Interviewer: The target is an ATP-binding protein from Coriobacteriales, or possibly one domain of it: MSQNVSITVPADPEYARPVRMLAANLAVLAGLSVEDVEDARMVAEEGFVWCCATEPDAVAIEFKVGEGNVAISYAFGPSELAEDDQTSTYAELILSAVCDECSYDEATRTLRLTKSADVADA

The starting design is a 63-residue minibinder: GISFEESLRQRAEASLAYMAEQKKIREANRNGIITDAEKRRHLNQARRAMIATLRKIYRALDQ

Modelled complex:
Amino acid sequence: MSQNVSITVPADPEYARPVRMLAANLAVLAGLSVEDVEDARMVAEEGFVWCCATEPDAVAIEFKVGEGNVAISYAFGPSELAEDDQTSTYAELILSAVCDECSYDEATRTLRLTKSADVADA
Amino acid sequence: GISFEESLRQRAEASLAYMAEQKKIREANRNGIITDAEKRRHLNQARRAMIATLRKIYRALDQ
Repeated sequence: MSQNVSITVPADPEYARPVRMLAANLAVLAGLSVEDVEDARMVAEEGFVWCCATEPDAVAIEFKVGEGNVAISYAFGPSELAEDDQTSTYAELILSAVCDECSYDEATRTLRLTKSADVADA
Repeated sequence: GISFEESLRQRAEASLAYMAEQKKIREANRNGIITDAEKRRHLNQARRAMIATLRKIYRALDQ
């Protein structure tokens, strides 16, 4: 069973800390390990900073909190589409390394990240 | 701690180092120096090393 938590924040890097703190606390509620909680905090900010680089008016963030799983969706309103190639490259690399799933849908302007408890890499 | 802008610089450095390591490992596998299983293990080790670096950066940012 999952629970939804939603916030909307200005697309301003000064709000990155509240975003990553909420992600960390929700990851704790999901039962993630200490290391996975740190990862959830990290990917939440990487996704937020990437969204901010596209300069939308605001970022709507939805967290789906389940057993051993946190999914984060970022939706930005109508905005300039041009992504900074270098910023998106670093964010994508970090997100793909840390997240179990990372996808961006340009048509809906939605970035979706998932962090689950790590069961595979022993 | 470190500033947000310093954290961006350090995160970029960690990303570049990881990218360089991935290229080395994939090239070694392509050239037959390591097996597919060894490639997967080495890529995972490189990934974990980058994550450890990023964790240190984020801890410094939040102090």

What does the site look like?

Designer: It is a helical surface. On the target, Y90, L93, I94 and A97 form a largely hydrophobic patch, while M42 lies among the acidic E35, E38, D39, E45 and E46 and the basic R17, R20 and R41. The binder meets both regions with two helices. Nothing here comes from an assay, and all structures and effects on binding are model predictions. Each trial makes one mutation in the template, meaning the best design so far.

Interviewer: How would you characterise the outcome of Q22R?

Designer: Predicted binding is about unchanged. Q22, on the binder's first helix, only grazes target L93, and arginine does the same. The starting design remains the template.

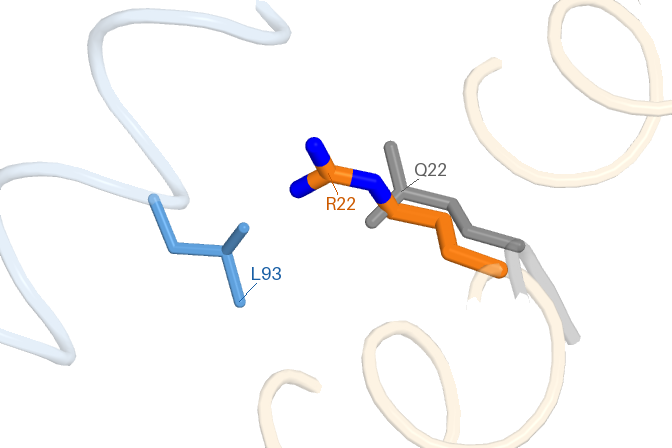
Q22R beside target L93, with the old side chain gray, the new one orange and the target's residues blue. Each close-up shows one of several predicted models, with close polar atoms joined by dashes; the text follows the consensus of the predictions, so the two can differ.

Interviewer: Is binding preserved, improved or reduced after R47L?

Designer: Reduced, in the prediction. R47, on the binder's second helix, rests against target A97 and hydrogen-bonds to its backbone. A leucine side chain cannot make that bond, which may explain the loss, but the variant cannot be placed reliably.

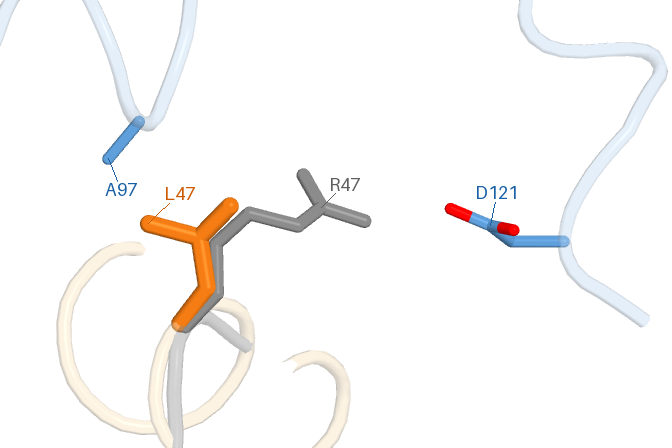
R47L, laid onto the earlier design's pose, with target A97 and D121.

Interviewer: Is L16E predicted to strengthen or weaken binding?

Designer: To strengthen it, so L16E enters the template. Leucine, on the first helix, lies against target Y90. Glutamate keeps that contact and adds a hydrogen bond, and binder M19 now reaches Y90 too. Tyrosine offers both a ring and a hydroxyl, and glutamate seems to make use of both.

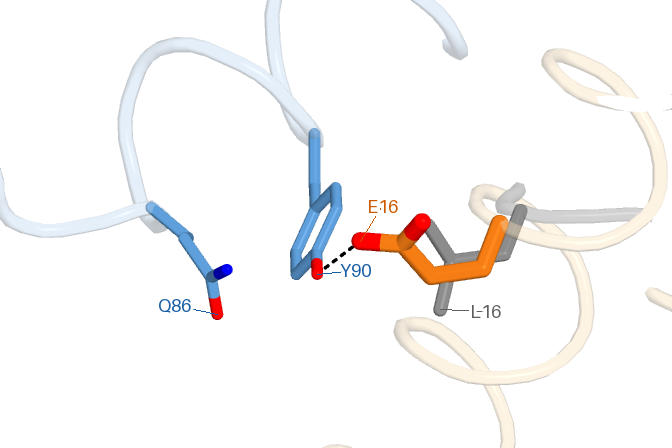
L16E with target Q86 and Y90.

Interviewer: How does R47E compare with the new template?

Designer: It probably underperforms it. Glutamate still touches target A97, and binder I51 gains a contact there, but the backbone hydrogen bond disappears. Arginine can donate a hydrogen bond to a backbone carbonyl, whereas a carboxylate cannot, and that is the likely cost.

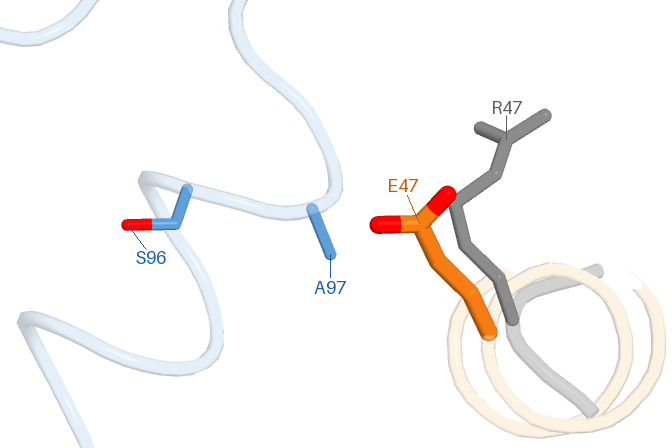
R47E with target S96 and A97.

Interviewer: Does R55M show enhanced affinity over the template?

Designer: No, predicted affinity is greatly diminished. R55, on the second helix, lies along target E35 and forms a salt bridge with target D39. The variant's modelled placement is uncertain, but removing a positive charge from this acidic patch is a plausible cause.

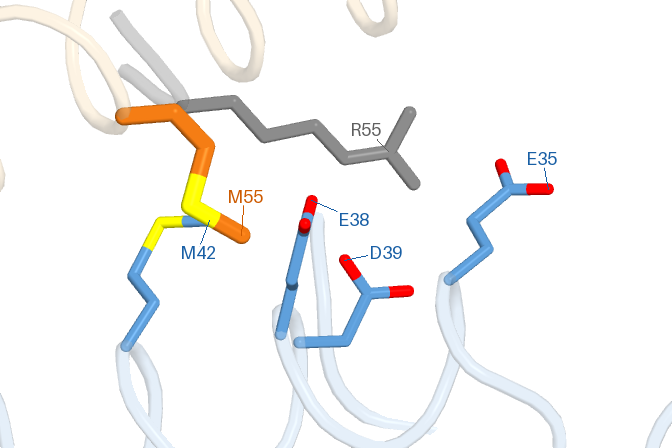
R55M with target E35, E38, D39 and M42.

Interviewer: What would you anticipate from R55K?

Designer: A steep decline in predicted binding. Lysine keeps the salt bridge to target D39 but loses E35, and binder Y58 and L61 both lose contact with target R20. Charge alone appears insufficient, so arginine's reach and broad, flat tip may matter too.

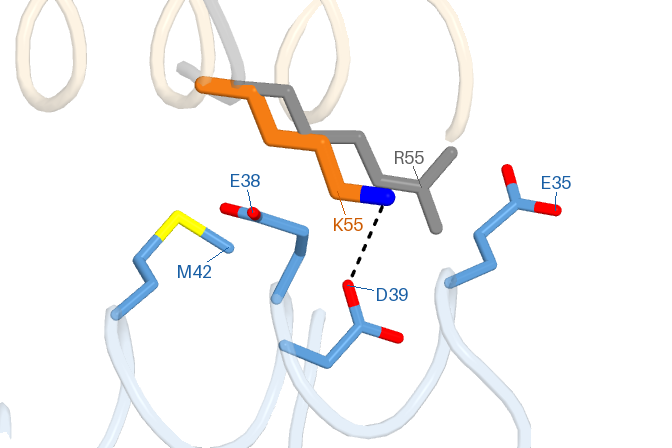
R55K with target E35, E38, D39 and M42.

Interviewer: What is the outcome of R55H?

Designer: Modelled binding is severely impaired. Histidine touches target E38 instead of E35, and a hydrogen bond replaces the salt bridge to D39. A short, mostly neutral side chain is probably a poor partner for these clustered acids.

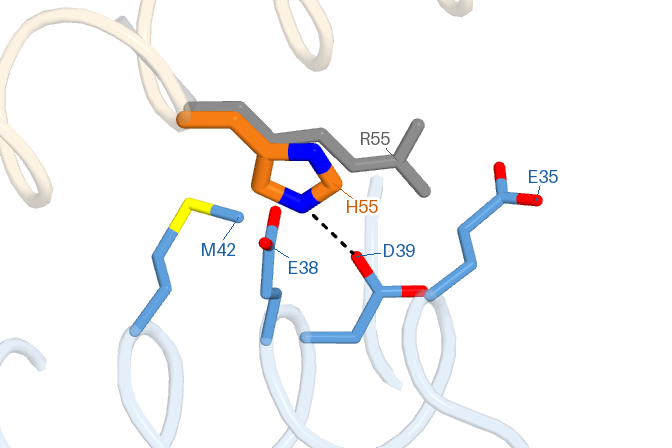
R55H with target E35, E38, D39 and M42.

Interviewer: Does R47W preserve, improve or reduce binding?

Designer: It sharply reduces predicted binding. No dependable arrangement emerges, so I cannot say what replaces arginine's bond to target A97. The bulky, rigid ring may be hard to accommodate there.

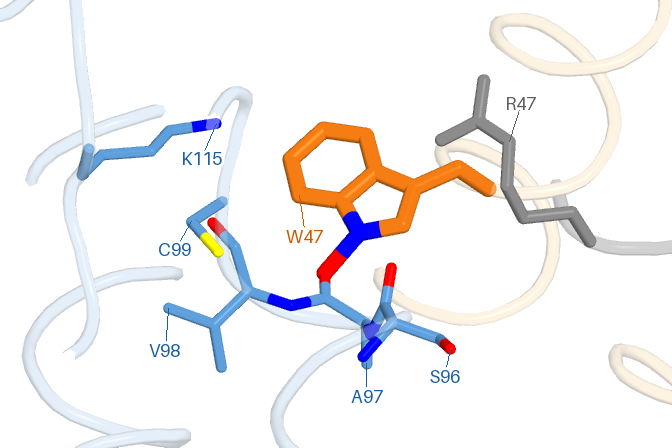
R47W with target S96, A97, V98, C99 and K115.

Interviewer: Should R55Y strengthen or weaken binding?

Designer: It is predicted to weaken it greatly. Tyrosine touches target E38 and M42 and hydrogen-bonds to D39, but arginine's salt bridge and E35 contact are gone. Binder R59 also loses its salt bridge to target E38, and binder Y58 its contact with target R20. The new packing apparently cannot make up for those losses.

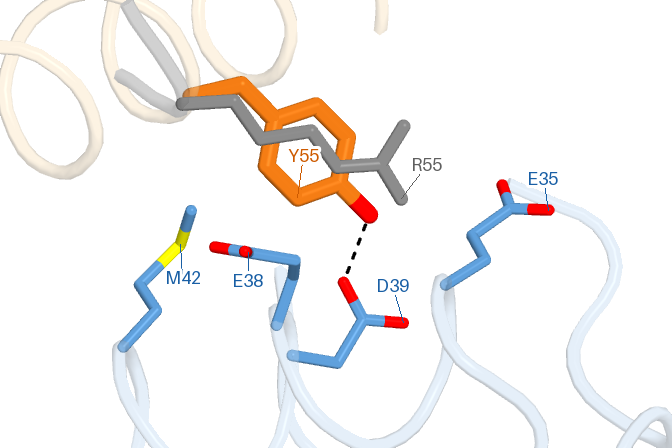
R55Y with target E35, E38, D39 and M42.

Interviewer: How does M50Q measure up against the template?

Designer: It probably falls far short. M50, on the second helix, only brushes target I94 and A97, as does glutamine. Binder I51 gains target A97 and binder R55 gains target M42, so the contacts do not explain the drop. A polar amide may be costly beside this hydrophobic patch.

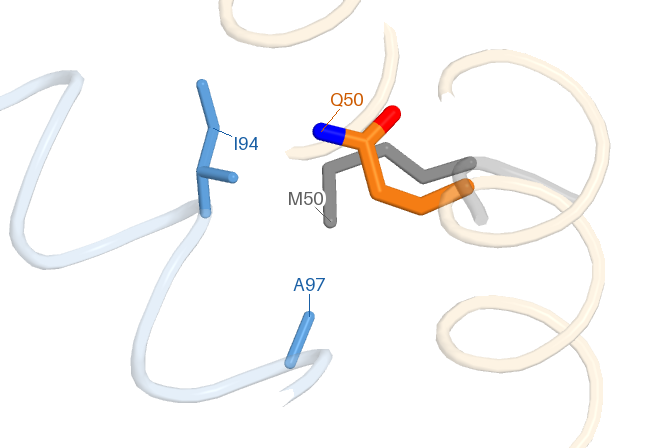
M50Q with target I94 and A97.

Interviewer: Is affinity enhanced with M50F?

Designer: Yes, predicted affinity is enhanced, and M50F joins L16E in the template. Where methionine skims the surface, phenylalanine sits against target L93, I94 and A97. Binder R11 also gains target I94, although binder I51 loses target V98. The ring seems to cover hydrophobic surface that methionine leaves underused.

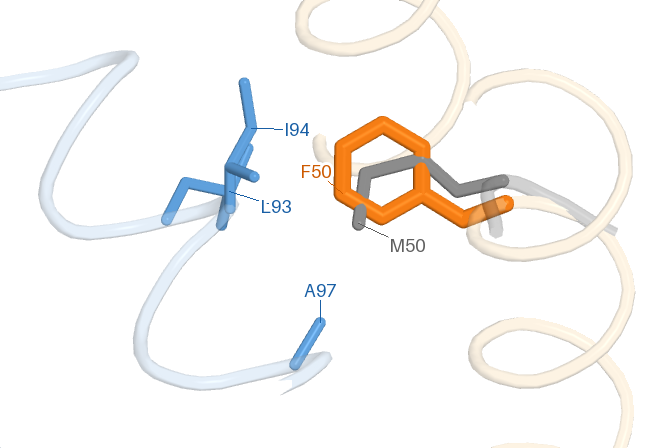
M50F with target L93, I94 and A97.

Interviewer: What do you expect from R11H?

Designer: A large decline in computed binding. R11, on the first helix, forms salt bridges with target E45 and E46 and touches I94. Histidine manages only a hydrogen bond to E46, probably lacking the length and charge to engage both acids.

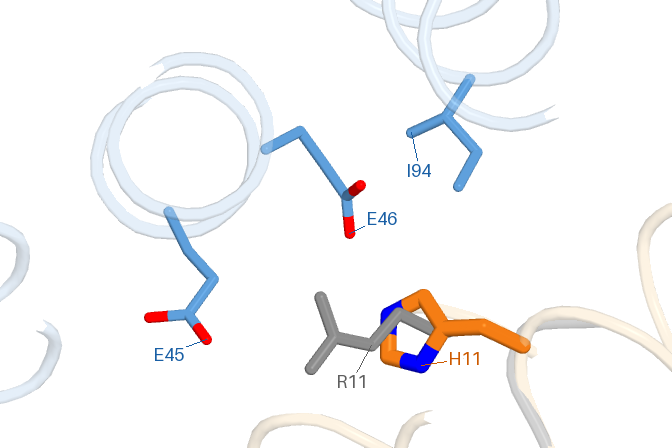
R11H with target E45, E46 and I94.

Interviewer: How would you describe the effect of S15Q?

Designer: Predicted binding is badly impaired. S15, on the first helix, nestles against target Y90. The glutamine variant has no trustworthy placement, so crowding by the longer side chain is only a possible explanation.

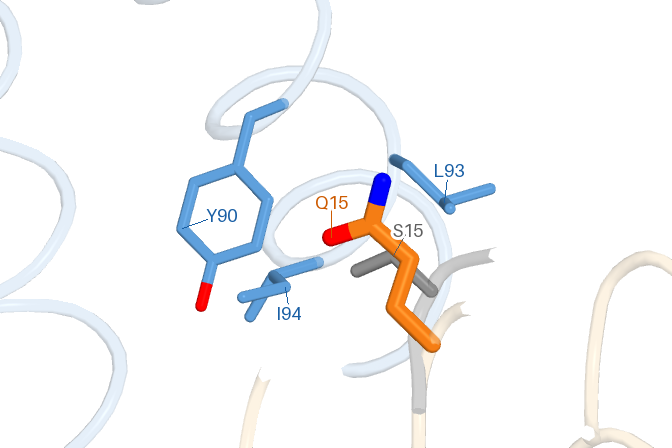
S15Q with target Y90, L93 and I94.

Interviewer: Is binding preserved, improved or reduced with Y58R?

Designer: Greatly reduced, the model predicts. Y58, on the second helix, lies against target R20, M42 and E45 and hydrogen-bonds to E46. Arginine keeps M42 and makes a salt bridge with E45, but brings its positive charge close to target R20. Repulsion and the missing ring probably outweigh the new bridge.

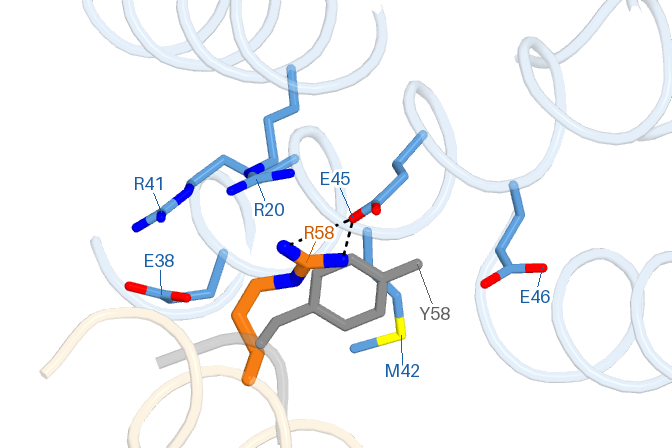
Y58R with target R20, E38, R41, M42, E45 and E46.

Interviewer: Is S15T expected to strengthen or weaken binding?

Designer: To weaken it. Threonine keeps target Y90 and adds L93, but binder Y18 and F50 lose their contacts with L93, and binder M19 loses Y90. Even one extra methyl group seems to disturb the neighbours' fit.

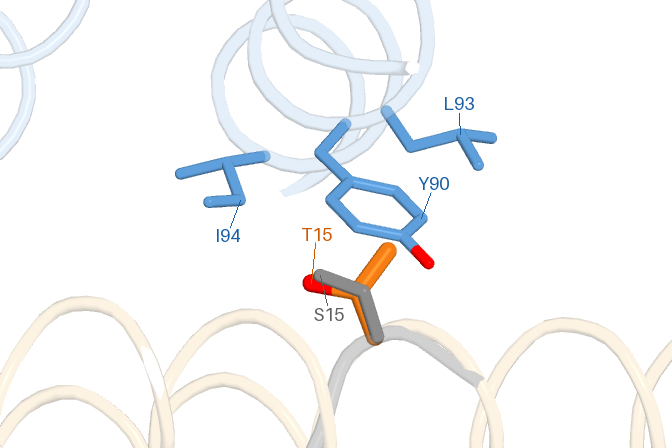
S15T with target Y90, L93 and I94.

Interviewer: How does Y58F compare with the template?

Designer: It probably outperforms it, and Y58F is carried forward. The ring keeps target R20, M42 and E45 while giving up the hydrogen bond to E46, and binder F4 gains target A16 and E45. Perhaps that bond does not repay the cost of taking the hydroxyl out of water, or removing the hydroxyl lets the binder settle more closely.

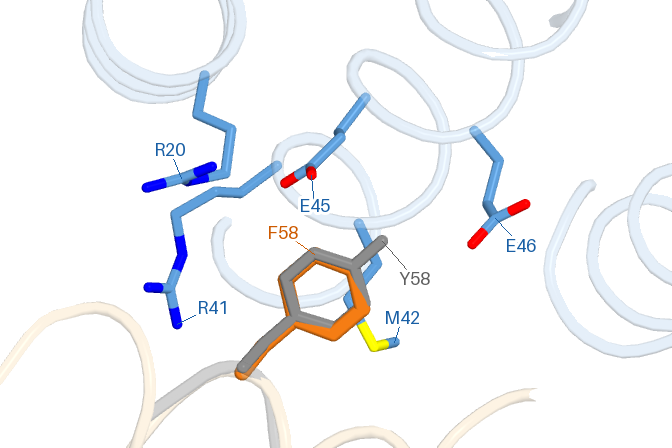
Y58F with target R20, R41, M42, E45 and E46.

Interviewer: Does R47M enhance affinity?

Designer: No, modelled affinity is diminished. Methionine stays against target A97 without the backbone hydrogen bond, and binder L54 loses target M42. A long, flexible side chain appears inadequate without arginine's polar tip.

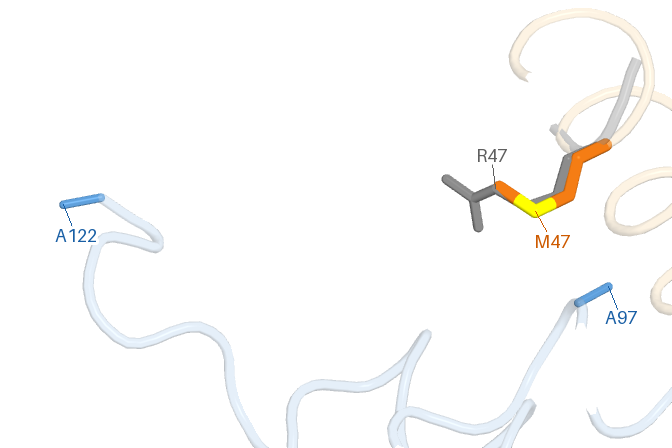
R47M with target A97 and A122.

Interviewer: What outcome would you anticipate for K56G?

Designer: Essentially no change in predicted binding. At this second-helix position, neither lysine nor glycine makes a lasting contact with the target. Glycine can destabilise a helix, but no penalty is evident here. The template keeps K56.

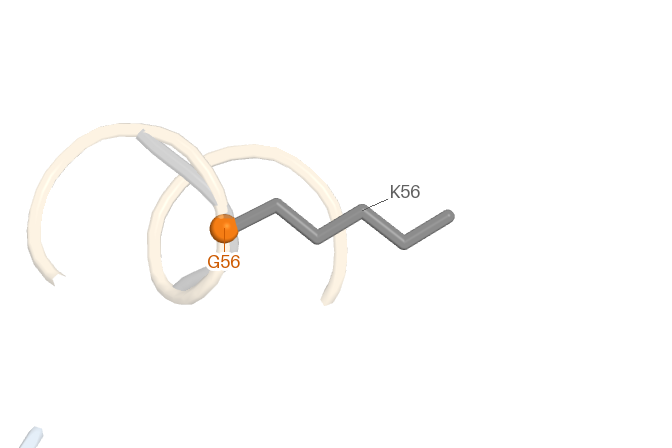
K56G, with no target residue close enough to be drawn.

Interviewer: How would you characterise R47V?

Designer: Predicted binding is impaired. Valine touches target A97 but cannot bond to its backbone through its side chain, and binder L54 again loses target M42. Binder R11 gains packing against target E45, and binder F58 a backbone hydrogen bond with target R41, apparently without compensating. The template keeps R47.

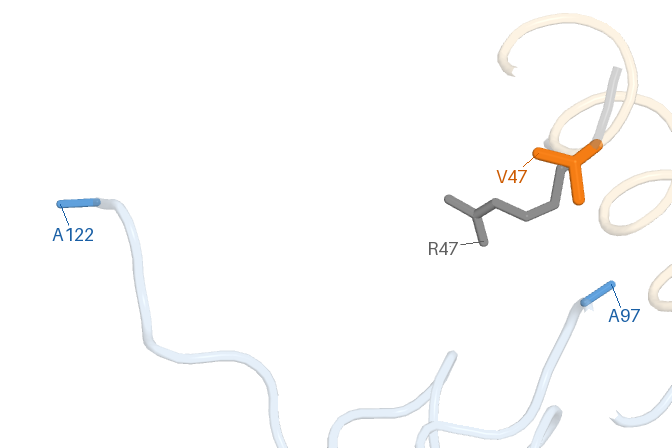
R47V with target A97 and A122.

Interviewer: Which design comes out best overall?

Designer: L16E+M50F+Y58F, which has a confidently modelled interface and is predicted to bind far better than the start. Its sequence is: GISFEESLRQRAEASEAYMAEQKKIREANRNGIITDAEKRRHLNQARRAFIATLRKIFRALDQ

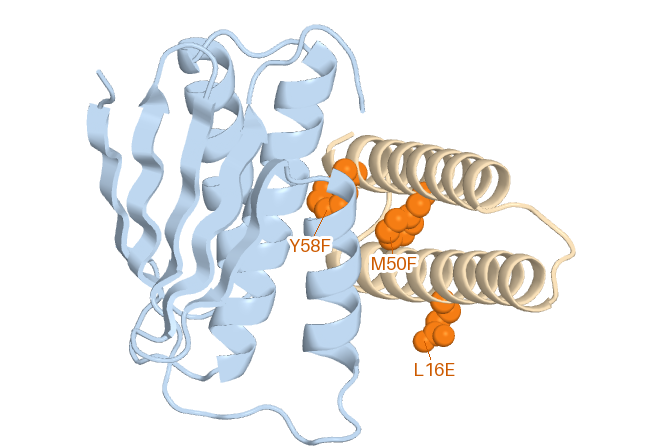
The final complex, with the target pale blue, the binder pale orange and the side chains of L16E+M50F+Y58F as orange spheres.

Interviewer: What does this target want from a binder?

Designer: The predictions favor arginine at binder positions 11, 47 and 55. R11 pairs with target E45 and E46, R55 with target E35 and D39, and R47 bonds to the backbone of target A97. They also favor phenylalanine at 50, over target L93, I94 and A97, and at 58, against target R20, M42 and E45. Beside target Y90, they prefer a small serine at 15 and a hydrogen-bonding glutamate at 16. Binder F4, A12, Y18, M19, L54 and L61 add packing, and R59 and D62 add salt bridges, though no trial tests them.

The predictions argue against replacing those three arginines, even with lysine at 55, and against extra bulk at 15, a polar amide at 50, or a positive charge at 58 next to target R20. Binder positions 22 and 56, which make little or no contact, tolerate the mutations tried.